# Shaping a minibinder against FlgE

The target is FlgE, the bacterial flagellar hook protein. The starting design is a 65-residue minibinder whose two helices, joined by a loop, lie along a mostly helical face of the target.

Target sequence: MSITSALFTGVSGLVNNGEAMNVIGNNIANVNTVGFKSARTLFSDMLSANMGNNSQIGRGVQIQKIDNVFGQSSFETTESSSDVAIQGSSFFALEGGLYSRAGAFRLNAAGDLVNPDGYKILDSSGAAINLGAGSTITKIDSTGTITYVNSSNATLSDKQLGVAIISDTGSLDKVGGTLFKYSGATAPTVIAANGTSEKIYSNALELSNVDLASQFVKMIVTQRAYSANSKTITTTDEMTQEVLNLKR

Starting design: DELEELIEMAEKTLERMDKLKEIIEEKEKNPKGNNKEILKEAKEDLKKLQEEHKKVLEVLERMRQ

In silico complex, binder last:
Amino acid sequence: MSITSALFTGVSGLVNNGEAMNVIGNNIANVNTVGFKSARTLFSDMLSANMGNNSQIGRGVQIQKIDNVFGQSSFETTESSSDVAIQGSSFFALEGGLYSRAGAFRLNAAGDLVNPDGYKILDSSGAAINLGAGSTITKIDSTGTITYVNSSNATLSDKQLGVAIISDTGSLDKVGGTLFKYSGATAPTVIAANGTSEKIYSNALELSNVDLASQFVKMIVTQRAYSANSKTITTTDEMTQEVLNLKR
Amino acid sequence: DELEELIEMAEKTLERMDKLKEIIEEKEKNPKGNNKEILKEAKEDLKKLQEEHKKVLEVLERMRQ
């Protein structure tokens, strides 16, 4: 075993621990982010489980996958009629093949229903929702049917939020903020919520599913595993320098 | 070469530690629940890790020479 190979393995292990800390840090940063779903690394989880038995350190070959955790969180009541939350396992469908659990929606100047990033929200047939410029949302029911008053002061209920039931959540990749993209072979079908097992709540937002106490404990364990690996590297260097000094 | 790759990876890790430090410090300003002591411990541990990591970088730099 060469010194360079052992050092590469040690530094690669530190880089992997650094990635785990980055994922944990991102979870902690988003604890108050509406609809946020936490992530984990398999290396971080394996390291936590293996700290008492053995360790698995490898140069790029053993790198963990970043895995999303889609557990449902509690709701916060809000005053906005366009704030919605899903009770169930489905996702809001957005334009561009994007999906999210964050339901903080608003109307733009053109009357499109959009999220904070400006992506249009899809209806139950997969088409973008437009209520017309100057419209005001008054109610969204448990199936996602939107009641609104248009610029002519007419009350309409002809638009409905779409949801996607994604049974293969392992094919959802986080693409930024609270947004996911589906990488599976067949795009999810956008449908209406049934009002029972997939239920829309209005005047409510789903909170982040981050458990801060759990994330901080994982961060500390990961930091301590990092320190153990780094001491191995610096101790090896100190021993090498002592051998060189003893020769002269 | 292989040593240059290790140095680049180690420098990137230092940048990630700086980012994590900022996240911890931001949460320390408005702690939620009973997180104050855990945040303090995490911050102190991270500071020690940053110092240790700089020593690892020094080892790698000596080996480049």

Helix 1 follows the target from Phe8 to Ala29, while helix 2 runs mainly from the target's Phe216 to Asp237. All structures and effects here come from computation, not experiment. Each trial starts from the best design so far and is compared with it. Swapped residues are always the binder's, and the partners they touch are the target's.

## The middle of helix 2

What happens with methionine in place of Ala42 and isoleucine in place of Asp45? Ala42 touches the target's Met219 and makes a backbone hydrogen bond to Gln223, while Asp45 forms a salt bridge with Arg224.

Prediction: The pair is expected to enhance affinity greatly, and both swaps carry forward. Met42 reaches Ile28, Leu212, Gln215, Phe216 and Met219, and Ile45 rests against Met219 and Gln223. Covering this largely nonpolar patch probably outweighs the lost salt bridge.

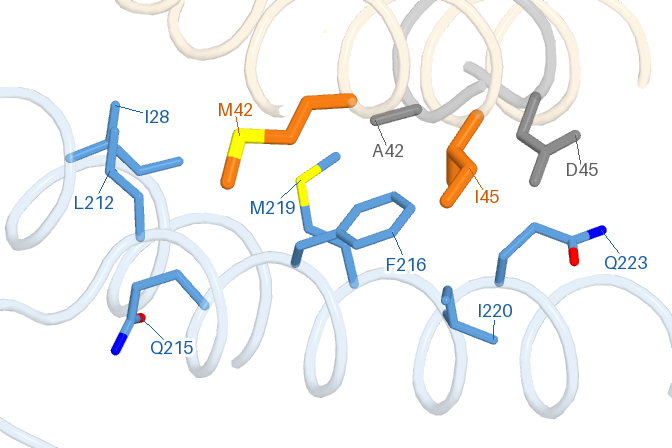
Methionine in place of Ala42 and isoleucine in place of Asp45 near Phe216, Met219 and Gln223, with old side chains gray, new ones orange and target residues blue. Only one of the repeated predictions is pictured each time, with dashes for its possible hydrogen bonds; the discussion ignores those that don't recur across predictions.

## Helix 1 and the loop

How does the design fare with methionine in place of both Ile23 and Lys32? Ile23, on helix 1, meets the target's Gly25, Ile28 and Ala29. Lys32, in the loop, touches Asn32.

Prediction: Affinity is expected to fall. Met32 keeps its partner, but Met23 loses Ile28. A branched side chain may fit better there, though either swap could be responsible.

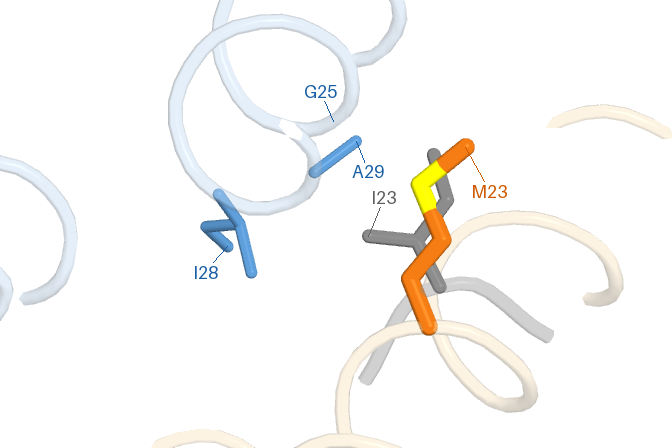
Methionine in place of Ile23, beside Gly25, Ile28 and Ala29.

What about aspartate in place of Glu2, which sits at the start of helix 1 against the target's Phe8?

Prediction: Affinity should hold steady, so Glu2 stays. The shorter acid still reaches Phe8.

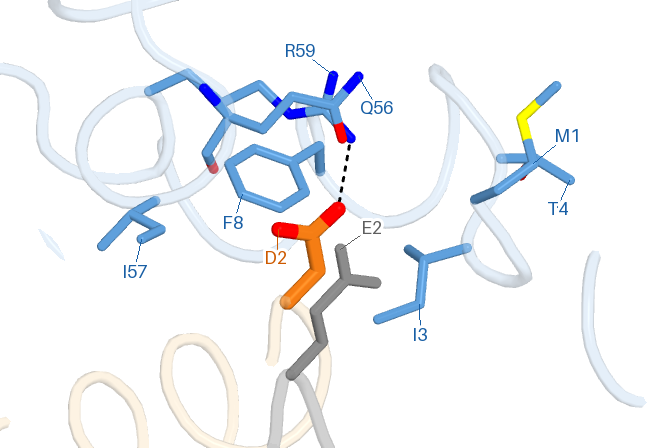
Aspartate in place of Glu2, near Thr4, Phe8 and Arg59.

What comes of glutamine in place of Met9 and proline in place of Lys32? Met9 lies against the target's Val11 and Val15, and Lys32 against Asn32.

Prediction: No real change in affinity is expected, and neither swap is kept. Gln9 retains only Val15, while Pro32 shifts to Val31. Both positions seem to allow some variety.

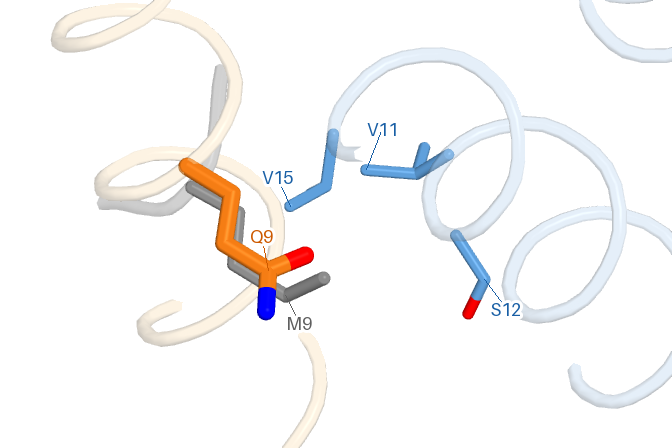
Glutamine in place of Met9, near Val11, Ser12 and Val15.

## Around the target's Tyr226 and Ile28

What is the effect of phenylalanine in place of Leu39 and valine in place of His53, both on helix 2? Leu39 touches the target's Leu212. His53 leans on Tyr226 and hydrogen-bonds to it.

Prediction: These swaps are expected to reduce affinity. Both new residues keep their partners, but valine's side chain cannot hydrogen-bond. That is a plausible cause, although the bulkier Phe39 may contribute.

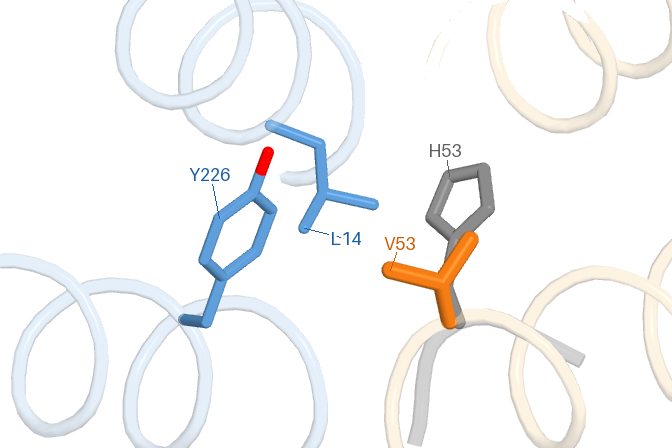
Valine in place of His53, beside Leu14 and Tyr226.

Does valine in place of Ile23 matter? The isoleucine spans the target's Gly25, Ile28 and Ala29.

Prediction: Expected affinity is about the same, and Ile23 remains. Valine gives up Gly25 but holds Ile28 and Ala29. Since Met23 loses Ile28, that contact may be the more useful one.

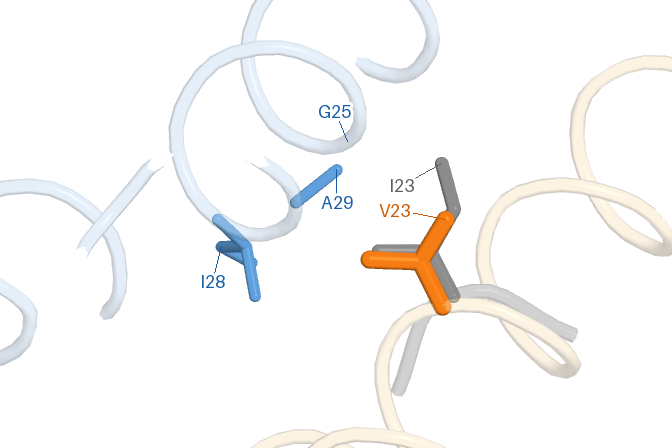
Valine in place of Ile23, facing Gly25, Ile28 and Ala29.

How about phenylalanine in place of Leu20 and methionine in place of Lys27, both on helix 1? Leu20 touches the target's Met21. Lys27 lies along Ile28, Ala29 and Val31 and hydrogen-bonds to the Ala29 backbone.

Prediction: The pair is expected to leave affinity much as it is, and is set aside. Phe20 adds Ile24, Gly25, Ile28 and Met219, while Met27 touches Ile28 and Leu212 but loses the hydrogen bond. Gains and losses may cancel.

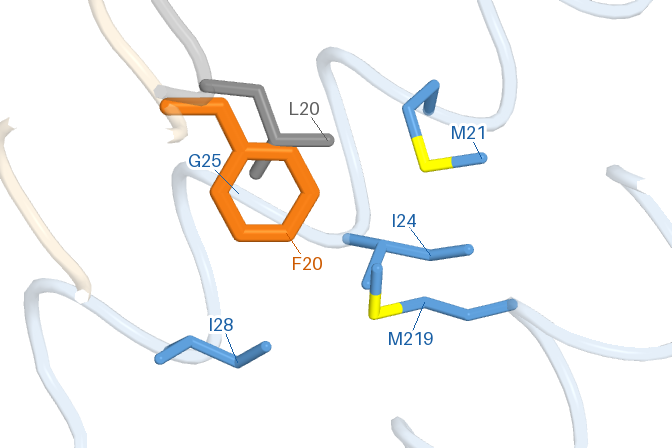
Phenylalanine in place of Leu20, among Met21, Ile24, Gly25, Ile28 and Met219.

## The binder's tip and the patch around the target's Met219

What does glutamine in place of Glu2 do? The glutamate rests against the target's Phe8.

Prediction: Affinity is expected to stay level, so the swap is dropped. Gln2 merely grazes Thr4, suggesting that neither the charge nor the Phe8 contact counts for much here.

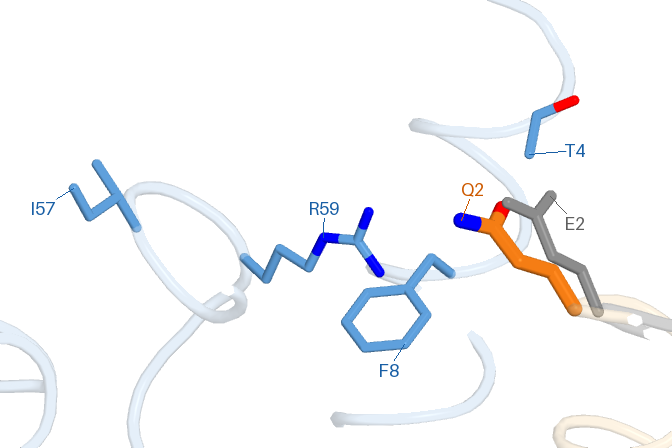
Glutamine in place of Glu2, near Thr4 and Phe8.

What happens with aspartate in place of Ile45, restoring the original residue? Ile45 covers the target's Met219 and Gln223.

Prediction: The reversal is expected to reduce affinity, so Ile45 stays. Aspartate touches Phe216 and Gln223, but loses Met219 and does not regain its salt bridge. This lone swap shows that Ile45 helps in the model, probably because a charge suits these nonpolar neighbors poorly.

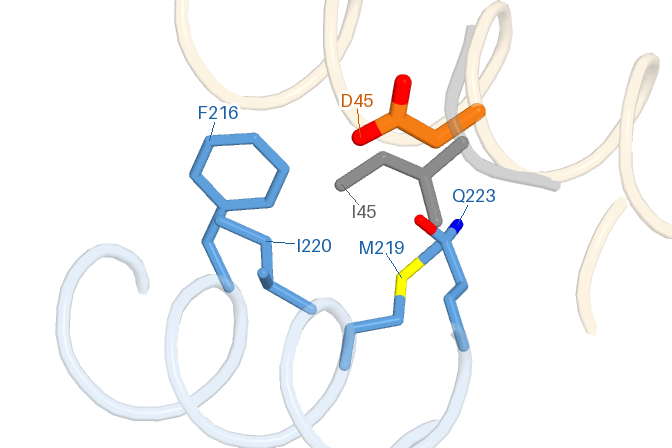
Aspartate in place of Ile45, near Phe216, Met219, Ile220 and Gln223.

What follows from proline in place of Leu20 and histidine in place of Arg62? Leu20 meets the target's Met21, and Arg62, at the end of helix 2, forms a salt bridge with Asp237.

Prediction: Little change in affinity is expected, and neither swap carries forward. Pro20 touches Met21 and Asn22, while His62 only brushes Gln241. Proline usually strains a helix and a salt bridge is gone, so the contacts do not readily explain this tolerance.

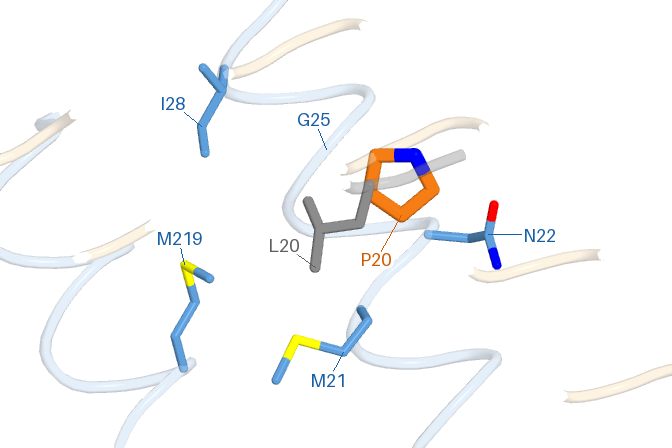
Proline in place of Leu20, near Met21, Asn22 and Gly25.

And methionine in place of both Leu20 and Leu46? Leu20 contacts the target's Met21, while Leu46, on helix 2, skims Met219.

Prediction: Expected affinity hardly moves, so both leucines stay. Each methionine reaches Met21 and Met219, and Met20 adds Ile24 and Gly25. The binder's Met17 loses Met21, however, so packing may simply be redistributed.

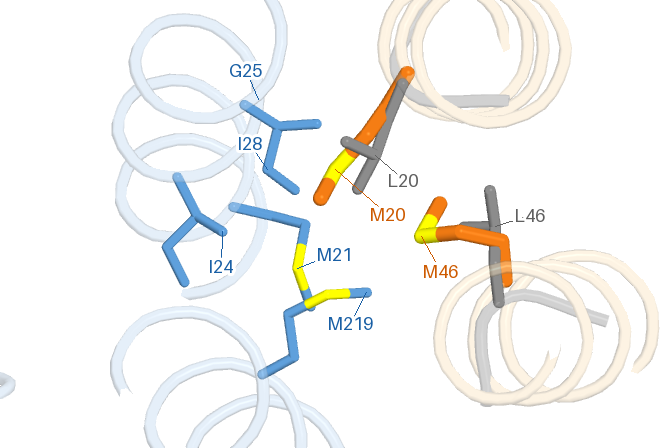
Methionine in place of Leu20 and Leu46, around Met21, Ile24 and Met219.

## Along the target's Tyr226 and Asn22

What results from arginine in place of Glu52 and isoleucine in place of Val56, both on helix 2? Glu52 touches the target's Tyr226 and Ser227 and hydrogen-bonds to Ser227 and Ser230. Val56 meets Leu14, Ser230 and Ile233.

Prediction: Together they are expected to enhance affinity, and both join the best design so far. Arg52 hydrogen-bonds to Ser227, and Ile56 sits against Ser230 and Ile233. These shorter contact lists do not explain the gain. Helix 1 may settle better, since the binder's Thr13 gains a hydrogen bond to the target's Leu14 backbone.

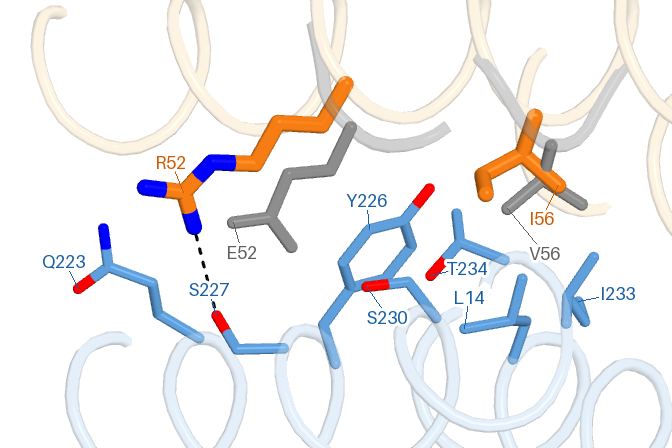
Arginine in place of Glu52 and isoleucine in place of Val56, near Ser227, Ser230 and Ile233.

What about aspartate in place of Glu5 and valine in place of Leu49? Glu5, on helix 1, forms a salt bridge with the target's Arg59. Leu49, on helix 2, lies against Gln223 and Tyr226.

Prediction: A large drop in affinity is expected. Asp5 has no lasting partner, and the binder's nearby Leu6 and Met9 lose contacts. Val49 keeps its neighbors but may fill the space less well. Both swaps shorten a side chain and favor a helix less, so either could be to blame.

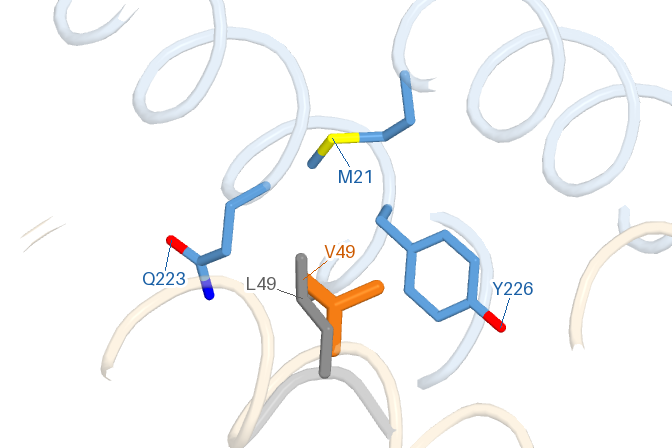
Valine in place of Leu49, near Met21, Gln223 and Tyr226.

How does serine in place of Arg16 fare? This helix 1 arginine touches the target's Gly18, Glu19 and Asn22, forming a salt bridge with Glu19.

Prediction: The swap is expected to enhance affinity and carries forward. Ser16 nestles against Gly18, hydrogen-bonding to its backbone and to Asn22, while the binder's Leu20 regains Met219. A small polar residue probably lets the helices sit closer at this glycine.

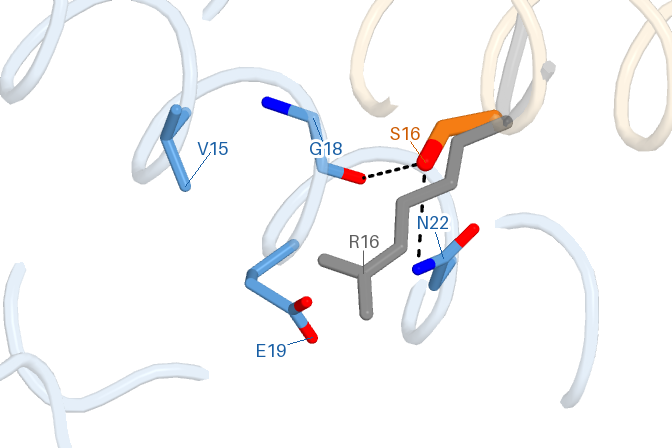
Serine in place of Arg16, beside Gly18, Glu19 and Asn22.

What happens with lysine in place of Leu20 and valine in place of Leu46? Leu20 rests on the target's Met21 and Met219, both of which Leu46 touches lightly.

Prediction: The pair is expected to reduce affinity sharply and is discarded. Lys20 leaves both methionines for Gly25 and Asn22, hydrogen-bonding to the latter, and Val46 only grazes Met219. The binder's Thr13 also loses its hold on Leu14 and Gly18. A charge may be unwelcome in this greasy spot, though the smaller valine could share the blame.

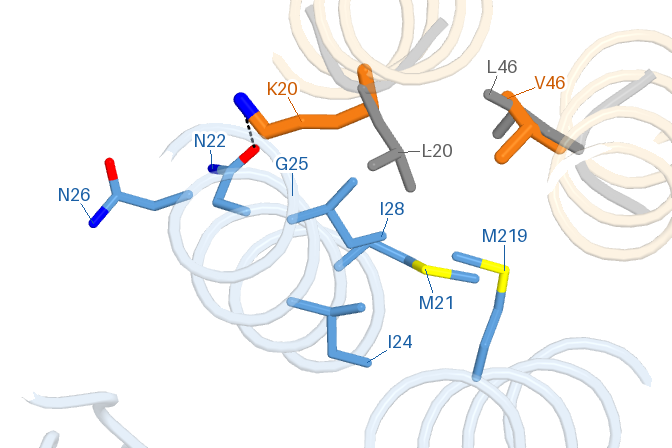
Lysine in place of Leu20 and valine in place of Leu46, near Met21, Asn22, Gly25 and Met219.

## The whole interface

The best design overall carries Ser16, Met42, Ile45, Arg52 and Ile56. Its interface is modelled with confidence, and it is expected to bind far more strongly than the starting design.

Final design: DELEELIEMAEKTLESMDKLKEIIEEKEKNPKGNNKEILKEMKEILKKLQERHKKILEVLERMRQ

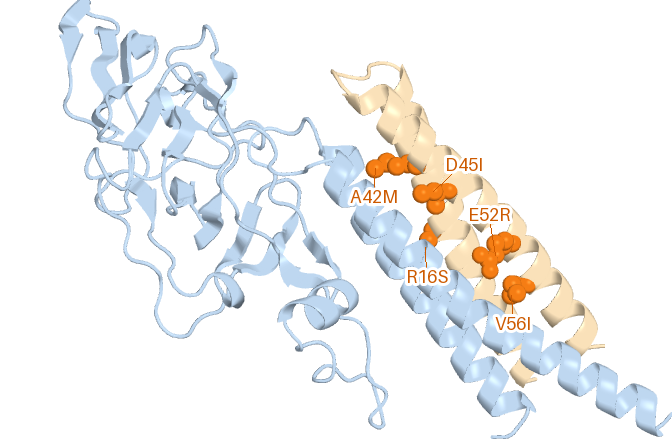
The final complex, with the target pale blue, the binder pale orange and side chains that differ from the start as orange spheres.

The predictions favor nonpolar side chains at binder positions 42 and 45, covering the target's Phe216 and Met219, and a small hydrogen-bonding residue at 16, opposite Gly18 and Asn22. Arg52 and Ile56 are favored as a pair along the target's Ser227, Ser230 and Ile233. Position 23 appears to suit a branched residue that reaches the target's Ile28, while position 2 is forgiving.

The predictions argue against aspartate at 45. Evidence from paired swaps also suggests avoiding a charge at 20, shortening Glu5, Leu46 or Leu49, or giving up the hydrogen bond from the binder's His53 to the target's Tyr226.